# Mutating a minibinder against a bacterial EVE domain-containing protein

The target was a bacterial EVE domain-containing protein.

Target sequence: MAYWLLKTEPTDYSYFDLERDGSTVWDGVNNSLALKYLRTMFQNDLALIYHTGKERQVIGVAEIISQPYADPALNDSKRVVVDVQAVQRVPQPVTLVQIKQDGKFTDFDLLRLPRLSVVPVSEFYWHCLIEKAELNLLKVSK

Starting binder sequence: DEELDRRMDELARLGAETLTPKRFRRALYRIAFARGYRASDLAPFAEFVRRYYQRFLAYQAELAQ

Co-folded model of the target and the binder:
Amino acid sequence: MAYWLLKTEPTDYSYFDLERDGSTVWDGVNNSLALKYLRTMFQNDLALIYHTGKERQVIGVAEIISQPYADPALNDSKRVVVDVQAVQRVPQPVTLVQIKQDGKFTDFDLLRLPRLSVVPVSEFYWHCLIEKAELNLLKVSK
Amino acid sequence: DEELDRRMDELARLGAETLTPKRFRRALYRIAFARGYRASDLAPFAEFVRRYYQRFLAYQAELAQ
């Protein structure tokens, strides 16, 4: 099982939209590094959904529910997507400011590569983020 | 299915007036998943999405003239 952070602009598609839909195709990724990460995802991987723009905060948990596959709306096999399913809102949103001020996230790509929309999250960072969000880890592992 | 096609075509036509491409894709995905399409059986899912997304784009292009 791997851990991820997926960015979305909430005025375009929010975690609340994902909750309403239940699941969706996580499409629109065009950056080569982000696409490389998408290709390494497996079903049952977990992701934190991060709202960009003015919010800049972790809002909820989603599950990867498919293998990577070619975007069905495009004729380009290099543009891969995955399906995601809403799992649970976090009880306490975790802001970018909180992450920066914490000091434990020294090499976290959320901070190092601010334009990267698909971010690998180490098990250590995942644990730290879930604790700040006040989530029970056992609930999000299913 | 002729009735499904009519309903999806109407959705594409009306959506072209009111929805962005991204929001229309979200509606398509929701409908496809509700009808039982699975990522593991990609060909039917991809055909459904591509068919009605292309109609949406065509209608949207007509309105922009």
């Amino acid at each position: 099982m791997a851990y991820w952070l997926l960015k979305t602009e909430p005025t375009d598609y929010s975690y609340f939209d994902l909750e309403r839909d239940g699941s969706t195709v996580w499409d629109g990724v065009n950056n080569s590094l982000a696409l490389k990460y998408l290709r390494t995802m497996f079903q049952n991987d977990l992701a934190l959904i991060y709202h960009t723009g003015k919010e800049r905060q972790v809002i909820g948990v989603a599950e990867i529910i498919s293998q990577p596959y070619a975007d069905p709306a495009l004729n380009d096999s290099k543009r891969v997507v995955v399906d995601v399913q809403a799992v649970q809102r976090v009880p306490q949103p975790v802001t970018l400011v909180q992450i920066k001020q914490d000091g434990k996230f020294t090499d976290f790509d959320l901070l190092r590569l601010p334009r990267l929309s698909v971010v690998p999250v180490s098990e250590f960072y995942w644990h730290c983020l879930i604790e700040k969000a006040e989530l029970n880890l056992l609930k999000v592992s299913k | 299915d002729e009735e499904l096609d009519r309903r999806m075509d109407e959705l594409a036509r009306l959506g072209a007036e009111t929805l962005t491409p991204k929001r229309f894709r979200r509606a398509l995905y929701r409908i496809a998943f509700a009808r039982g399409y699975r990522a593991s059986d990609l060909a039917p899912f991809a055909e459904f999405v591509r068919r009605y997304y292309q109609r949406f784009l065509a209608y949207q292009a007509e309105l922009a003239q």

All structures and binding effects were predicted by computation, not measured.

1. Mutating binder tyrosine 29 to phenylalanine was predicted to be severely damaging. Tyr29, in helix 2, had packed against target Val25 and hydrogen-bonded to target Asp27, whereas the candidate could not be placed reliably. Since only a hydroxyl was removed, that polar group probably mattered. The starting design remained the incumbent.

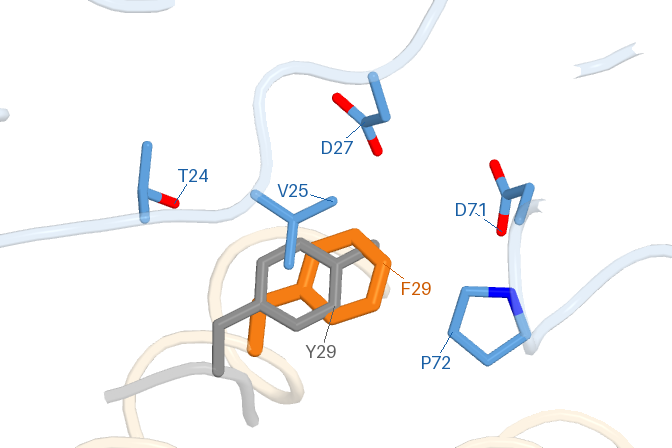
Binder tyrosine 29 to phenylalanine near target Val25 and Asp27, with the old side chain gray, the new one orange and target residues blue. Dashes in these pictures mark polar contacts in a single prediction; some don't hold up in repeat predictions, and the text doesn't count them.

2. Changing binder tyrosine 53 to phenylalanine was expected to reduce affinity. Tyr53, in helix 3, had rested on target Ala73, and the candidate's binding position was uncertain. That packing contact did not explain a need for the hydroxyl. The incumbent stayed.

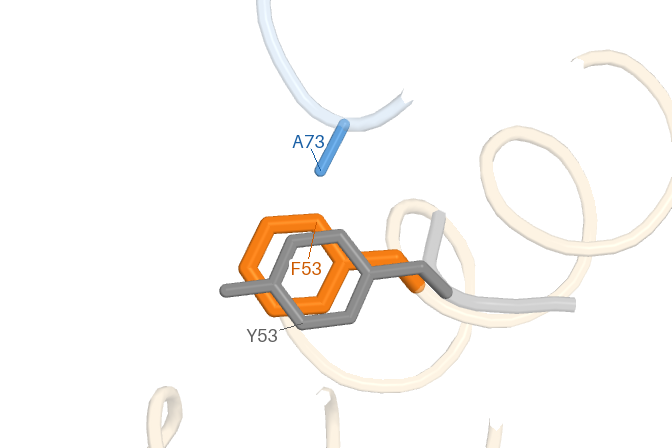
Binder tyrosine 53 to phenylalanine beside target Ala73.

3. With binder phenylalanine 33 to tyrosine and glutamine 54 to isoleucine, the modelled interface deteriorated sharply. Phe33 had lain against target Ser23 and Thr24, while Gln54 only grazed target Ala73. No dependable arrangement emerged to show which mutation was responsible, and both were dropped.

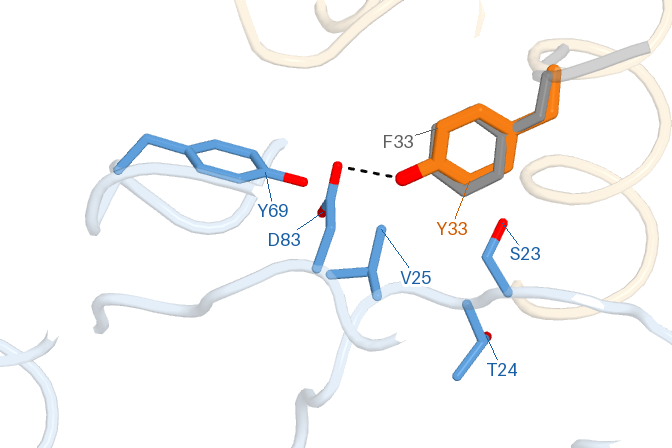
Binder phenylalanine 33 to tyrosine near target Ser23, Thr24 and Asp83.

4. Binder phenylalanine 45 to serine, paired with tyrosine 53 to arginine, was expected to reduce affinity greatly. These helix 3 rings had covered target Val25, Tyr69 and Pro72 (Phe45) and Ala73 (Tyr53). Losing their nonpolar surface may explain why the candidate found no clear binding position. Neither mutation was kept.

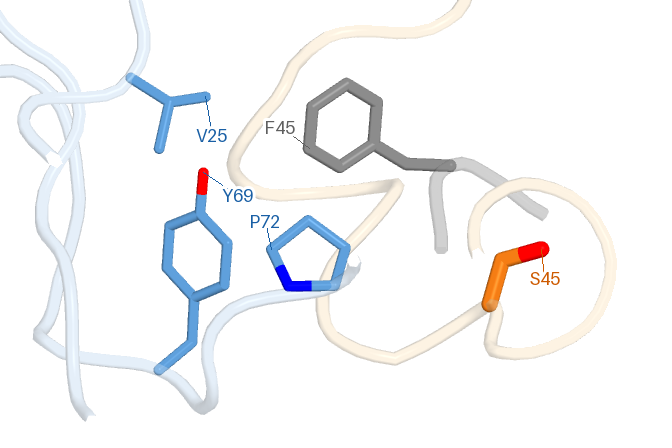
Binder phenylalanine 45 to serine, superimposed on the earlier design's pose, with target Val25, Tyr69 and Pro72.

5. On mutating binder leucine 42 to tyrosine, the modelled interface improved. Leu42, in helix 3, had packed only on target Tyr69. Tyr42 also reached target Ala70 and Pro72 and hydrogen-bonded to the Ala70 backbone, suggesting that a ring with a polar tip suited this loop. Elsewhere, binder Arg50 gained a hydrogen bond to the backbone of target Pro72, and binder Phe33 left target Ser23 and replaced binder Phe45 against target Val25. This candidate became the incumbent.

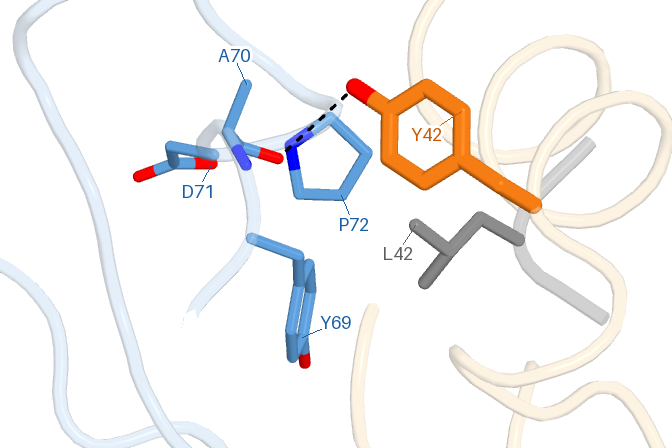
Binder leucine 42 to tyrosine beside target Tyr69, Ala70 and Pro72.

6. The combination of binder arginine 25 to threonine and arginine 26 to tryptophan was predicted to be damaging. Both helix 2 arginines had formed salt bridges with target Asp27. Thr25 scarcely reached the target, although Trp26 packed on target Asp12 and Tyr13 and hydrogen-bonded to Asp27. Binder Lys22 also lost its salt bridge to target Asp12. Neutral contacts apparently substituted poorly for charge pairing on this acidic patch, and the incumbent stood.

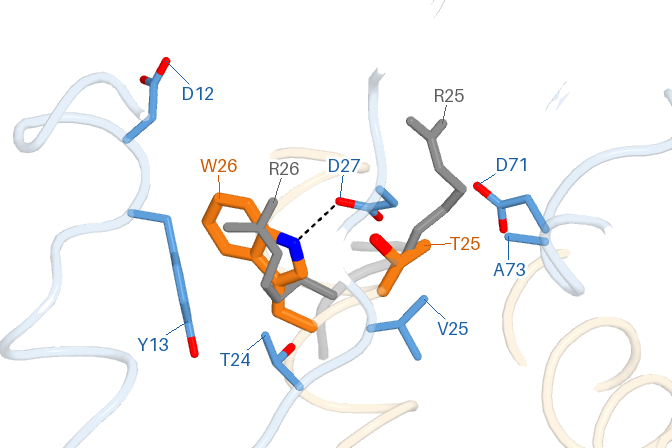
Binder arginine 25 to threonine and arginine 26 to tryptophan near target Asp12, Tyr13 and Asp27.

7. Binder phenylalanine 33 to arginine, together with glutamine 54 to glutamate, was expected to enhance affinity. Where Phe33 had packed on target Thr24 and Val25, Arg33 hydrogen-bonded to target Ser23 and formed a salt bridge with target Asp83. Binder Tyr29 gained packing on target Ala73. Position 54 had no persistent contact before or after, so the new charge pair was a plausible cause, though neither mutation was tested alone. Both were carried forward.

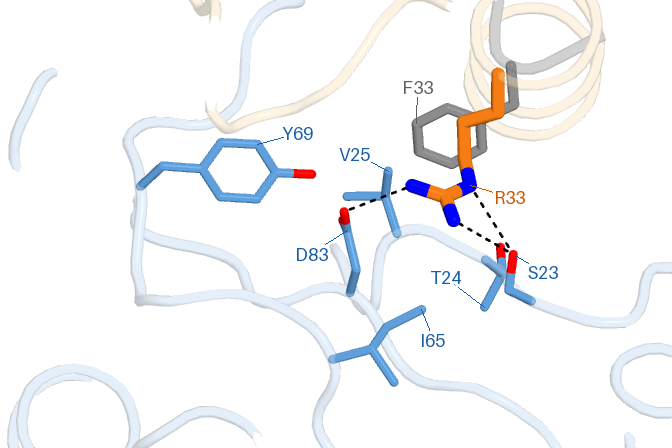
Binder phenylalanine 33 to arginine near target Ser23, Thr24, Val25 and Asp83.

8. Mutating binder arginine 50 to methionine made the modelled interface deteriorate severely. Arg50, in helix 3, had hydrogen-bonded to the backbone of target Pro72. Methionine is long and flexible but cannot donate such a bond, which may explain why the candidate lacked a reliable placement. It was discarded.

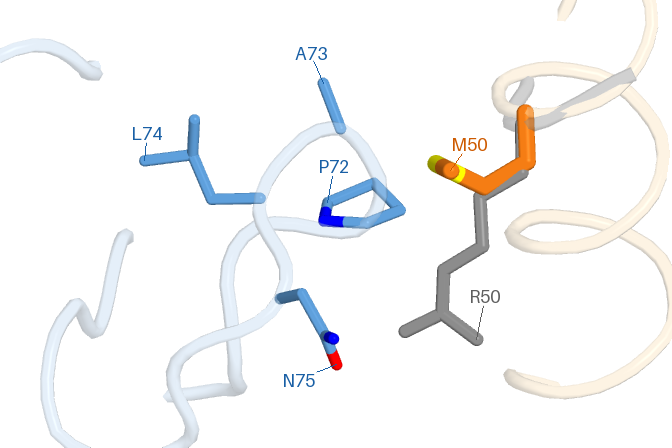
Binder arginine 50 to methionine beside target Pro72, Ala73, Leu74 and Asn75.

9. Binder arginine 50 to leucine was predicted to be highly damaging. Leucine likewise offered no donor for the backbone of target Pro72, and the binding position was again uncertain. Hydrophobic bulk seemed unable to replace arginine's polar end, and the incumbent kept Arg50.

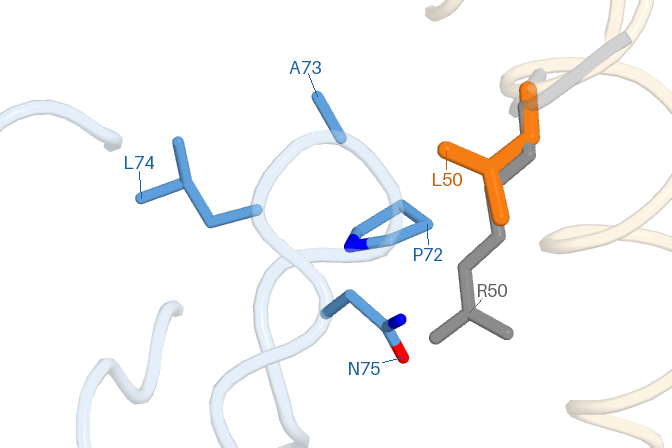
Binder arginine 50 to leucine near target Pro72 through Asn75.

10. Changing binder phenylalanine 45 to isoleucine was expected to reduce affinity steeply. Phe45 had packed against target Tyr69 and Pro72, but the candidate gave no trustworthy complex. Isoleucine is also hydrophobic, so the ring's shape or reach probably mattered. The mutation was dropped.

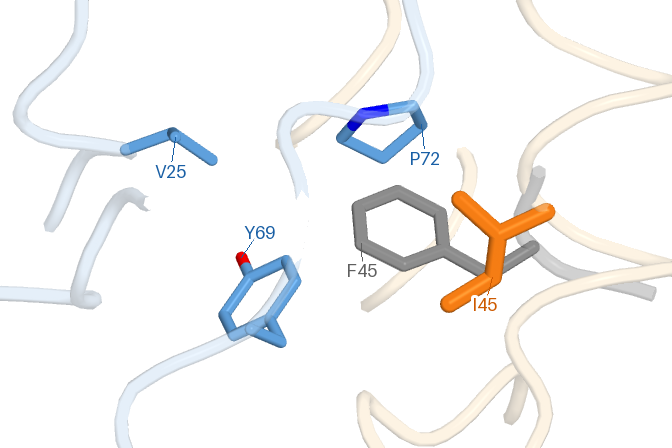
Binder phenylalanine 45 to isoleucine with target Val25, Tyr69 and Pro72.

11. A candidate carrying binder arginine 23 to lysine and arginine 50 to aspartate showed a large deterioration of the modelled interface. The arginines had hydrogen-bonded to the target backbone at Thr11 and Pro72, respectively, and no secure placement remained. Given candidates 8 and 9, losing Arg50 could have sufficed, leaving the effect of Lys23 unknown. The incumbent was unchanged.

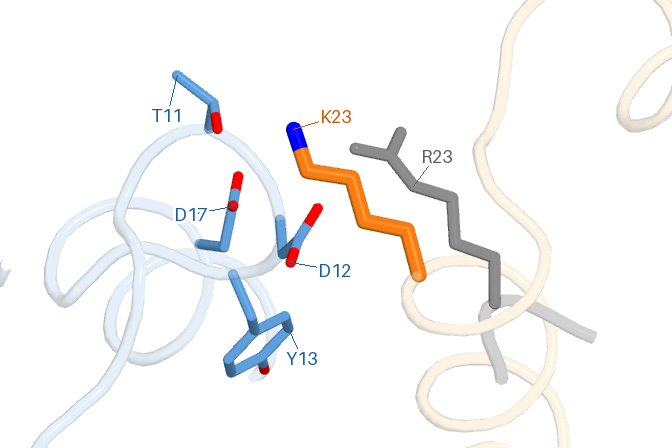
Binder arginine 23 to lysine near target Thr11, Asp12 and Tyr13.

12. Together, binder arginine 26 to tryptophan and arginine 50 to tyrosine were predicted to be very damaging. Arg26 had formed salt bridges with target Asp12 and Asp27 and packed on Tyr13. Trp26 instead lay against target Ser23, Thr24, Val25 and Asp83, hydrogen-bonding to the Ser23 backbone. Tyr50 merely brushed target Pro72, and binder Arg23 approached the like-charged target Arg20. The binder appeared to have shifted on the target, and neither mutation was retained.

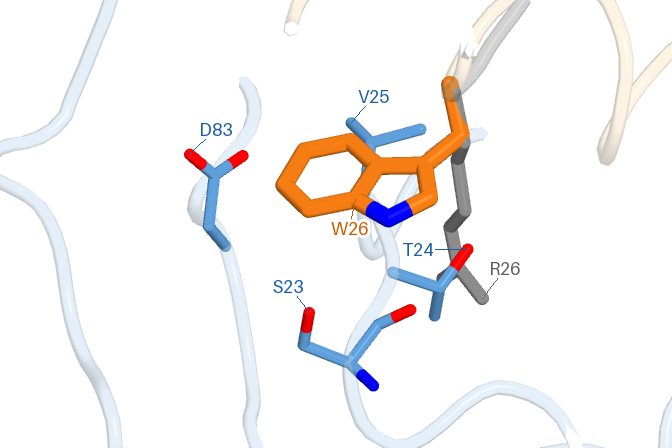
Binder arginine 26 to tryptophan, with the old binder superimposed on the new pose, near target Ser23, Thr24, Val25 and Asp83.

13. Binder alanine 27 to valine was predicted to be advantageous. Neither residue at this helix 2 position made lasting contact with the target. However, binder Arg33 gained packing on target Thr24, while binder Arg50 added packing on target Ala73 and a hydrogen bond to the Leu74 backbone. The larger side chain may have acted indirectly, by adjusting how the helices sat. Val27 joined the incumbent.

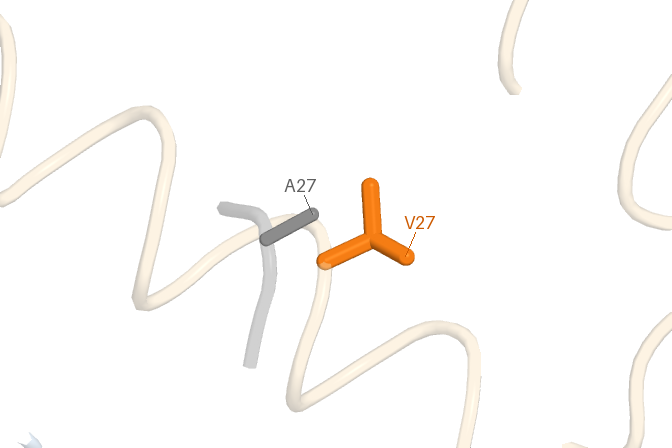
Binder alanine 27 to valine, with no target residue near enough to be drawn.

14. With binder phenylalanine 45 to valine, the modelled interface deteriorated greatly. The ring's packing on target Tyr69 and Pro72 gave way to an uncertain placement. As with isoleucine, a branched aliphatic side chain seemed a poor substitute for a broad aromatic face. The incumbent stayed.

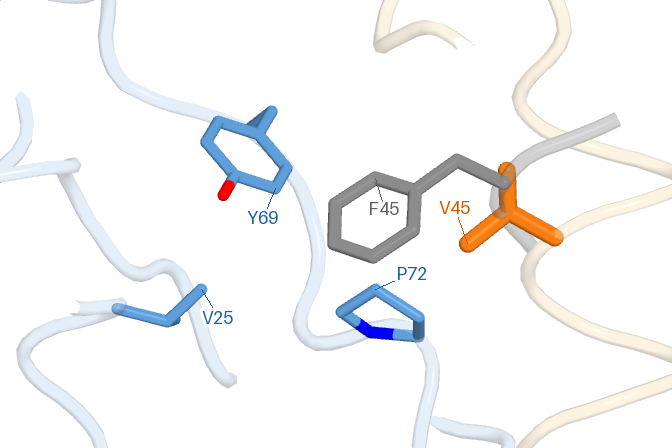
Binder phenylalanine 45 to valine beside target Val25, Tyr69 and Pro72.

15. Combining binder alanine 39 to proline with phenylalanine 45 to tyrosine was expected to enhance affinity. Pro39 kept alanine's contact with target Tyr69, while Tyr45 packed on target Pro72 but no longer on Tyr69. Binder Arg33 left target Ser23 and Thr24 and hydrogen-bonded to Tyr69. Proline may have stiffened the binder's loop, and tyrosine preserved the ring that serine, isoleucine and valine lacked, but their contributions could not be separated. Both entered the incumbent.

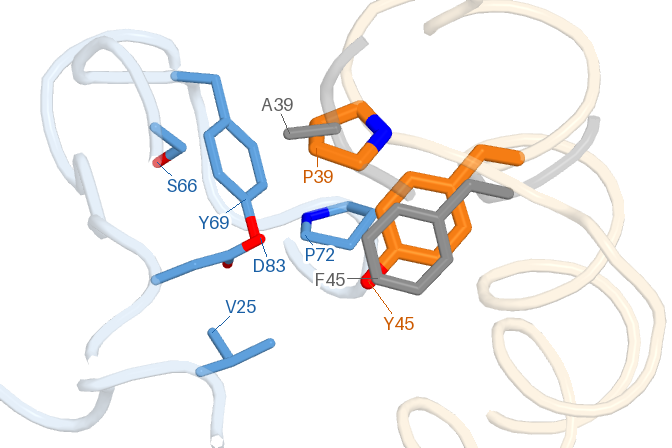
Binder alanine 39 to proline and phenylalanine 45 to tyrosine near target Val25, Tyr69 and Pro72.

16. Mutating binder tyrosine 42 to asparagine was predicted to be strongly damaging. Tyr42 had packed on target Tyr69, Ala70 and Pro72 and hydrogen-bonded to the Ala70 backbone, whereas Asn42 hardly reached Ala70 and Pro72. Binder Tyr53 also lost target Ala73, and new helix 2 contacts with target Tyr13 and Asp27 did not compensate. Polarity without the ring's reach appeared insufficient, and Tyr42 was kept.

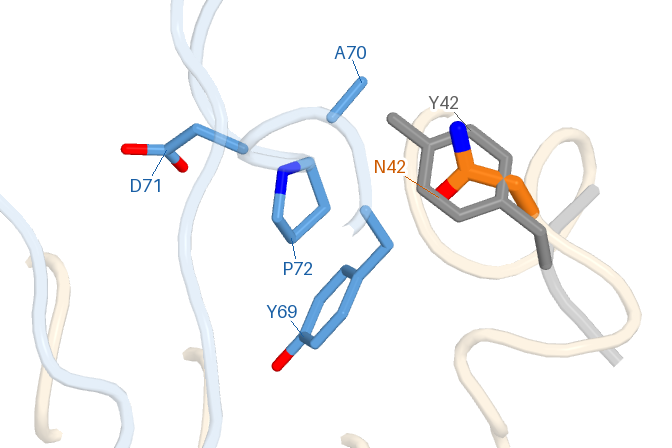
Binder tyrosine 42 to asparagine beside target Tyr69, Ala70 and Pro72.

17. Binder arginine 26 to isoleucine, along with arginine 50 to aspartate, was expected to reduce affinity drastically. Ile26 packed on target Tyr13 in place of salt bridges to Asp12 and Asp27. Asp50 only skimmed target Pro72 and Ala73, losing the backbone hydrogen bonds to Pro72 and Leu74. Both mutations made the binder less positive, which probably suited this acidic site poorly, although binder Lys22 and Arg25 now paired with target Asp27. The incumbent was retained.

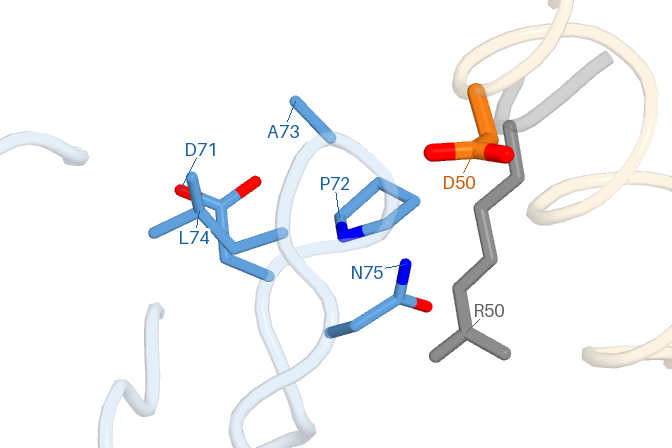
Binder arginine 50 to aspartate near target Asp71, Pro72, Ala73 and Leu74.

The best design overall was candidate 15. It carried alanine 27 to valine, phenylalanine 33 to arginine, alanine 39 to proline, leucine 42 to tyrosine, phenylalanine 45 to tyrosine and glutamine 54 to glutamate. Its interface was modelled with confidence and was greatly improved over the start.

Final binder sequence: DEELDRRMDELARLGAETLTPKRFRRVLYRIARARGYRPSDYAPYAEFVRRYYERFLAYQAELAQ

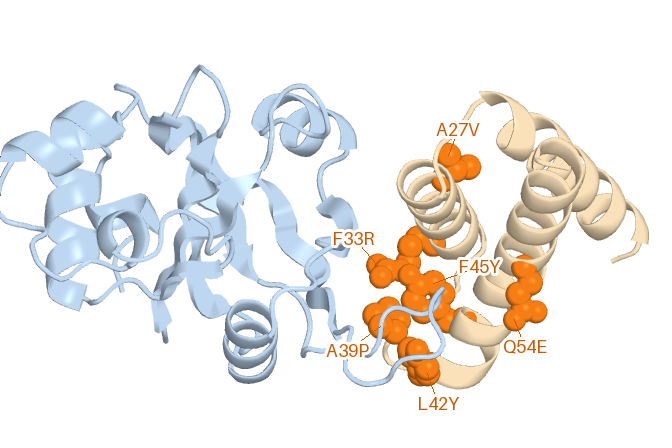
The whole final complex, with the target pale blue, the binder pale orange and side chains that differ from the start as orange spheres.

The predictions favored a binder that covered the target loop from Tyr69 to Leu74 and hydrogen-bonded to its backbone. On the binder, this meant tyrosine at 42, an aromatic ring at 45 and arginine at 50, with Pro39, Ala46 and Val49 adding packing. Tyrosine was preferred to phenylalanine at 53 and at 29, where it finally hydrogen-bonded to target Asp71. Away from the contact surface, valine was preferred to alanine at 27.

The predictions also favored positive side chains along helix 2: binder Lys22 paired with target Asp12, Arg26 with target Asp12 and Asp27, Arg30 with target Asp21, and Arg33 with target Asp83. They disfavored smaller, nonaromatic residues at binder positions 42 and 45, every replacement tried for Arg50, and loss of Arg26, although that was only tested alongside other mutations.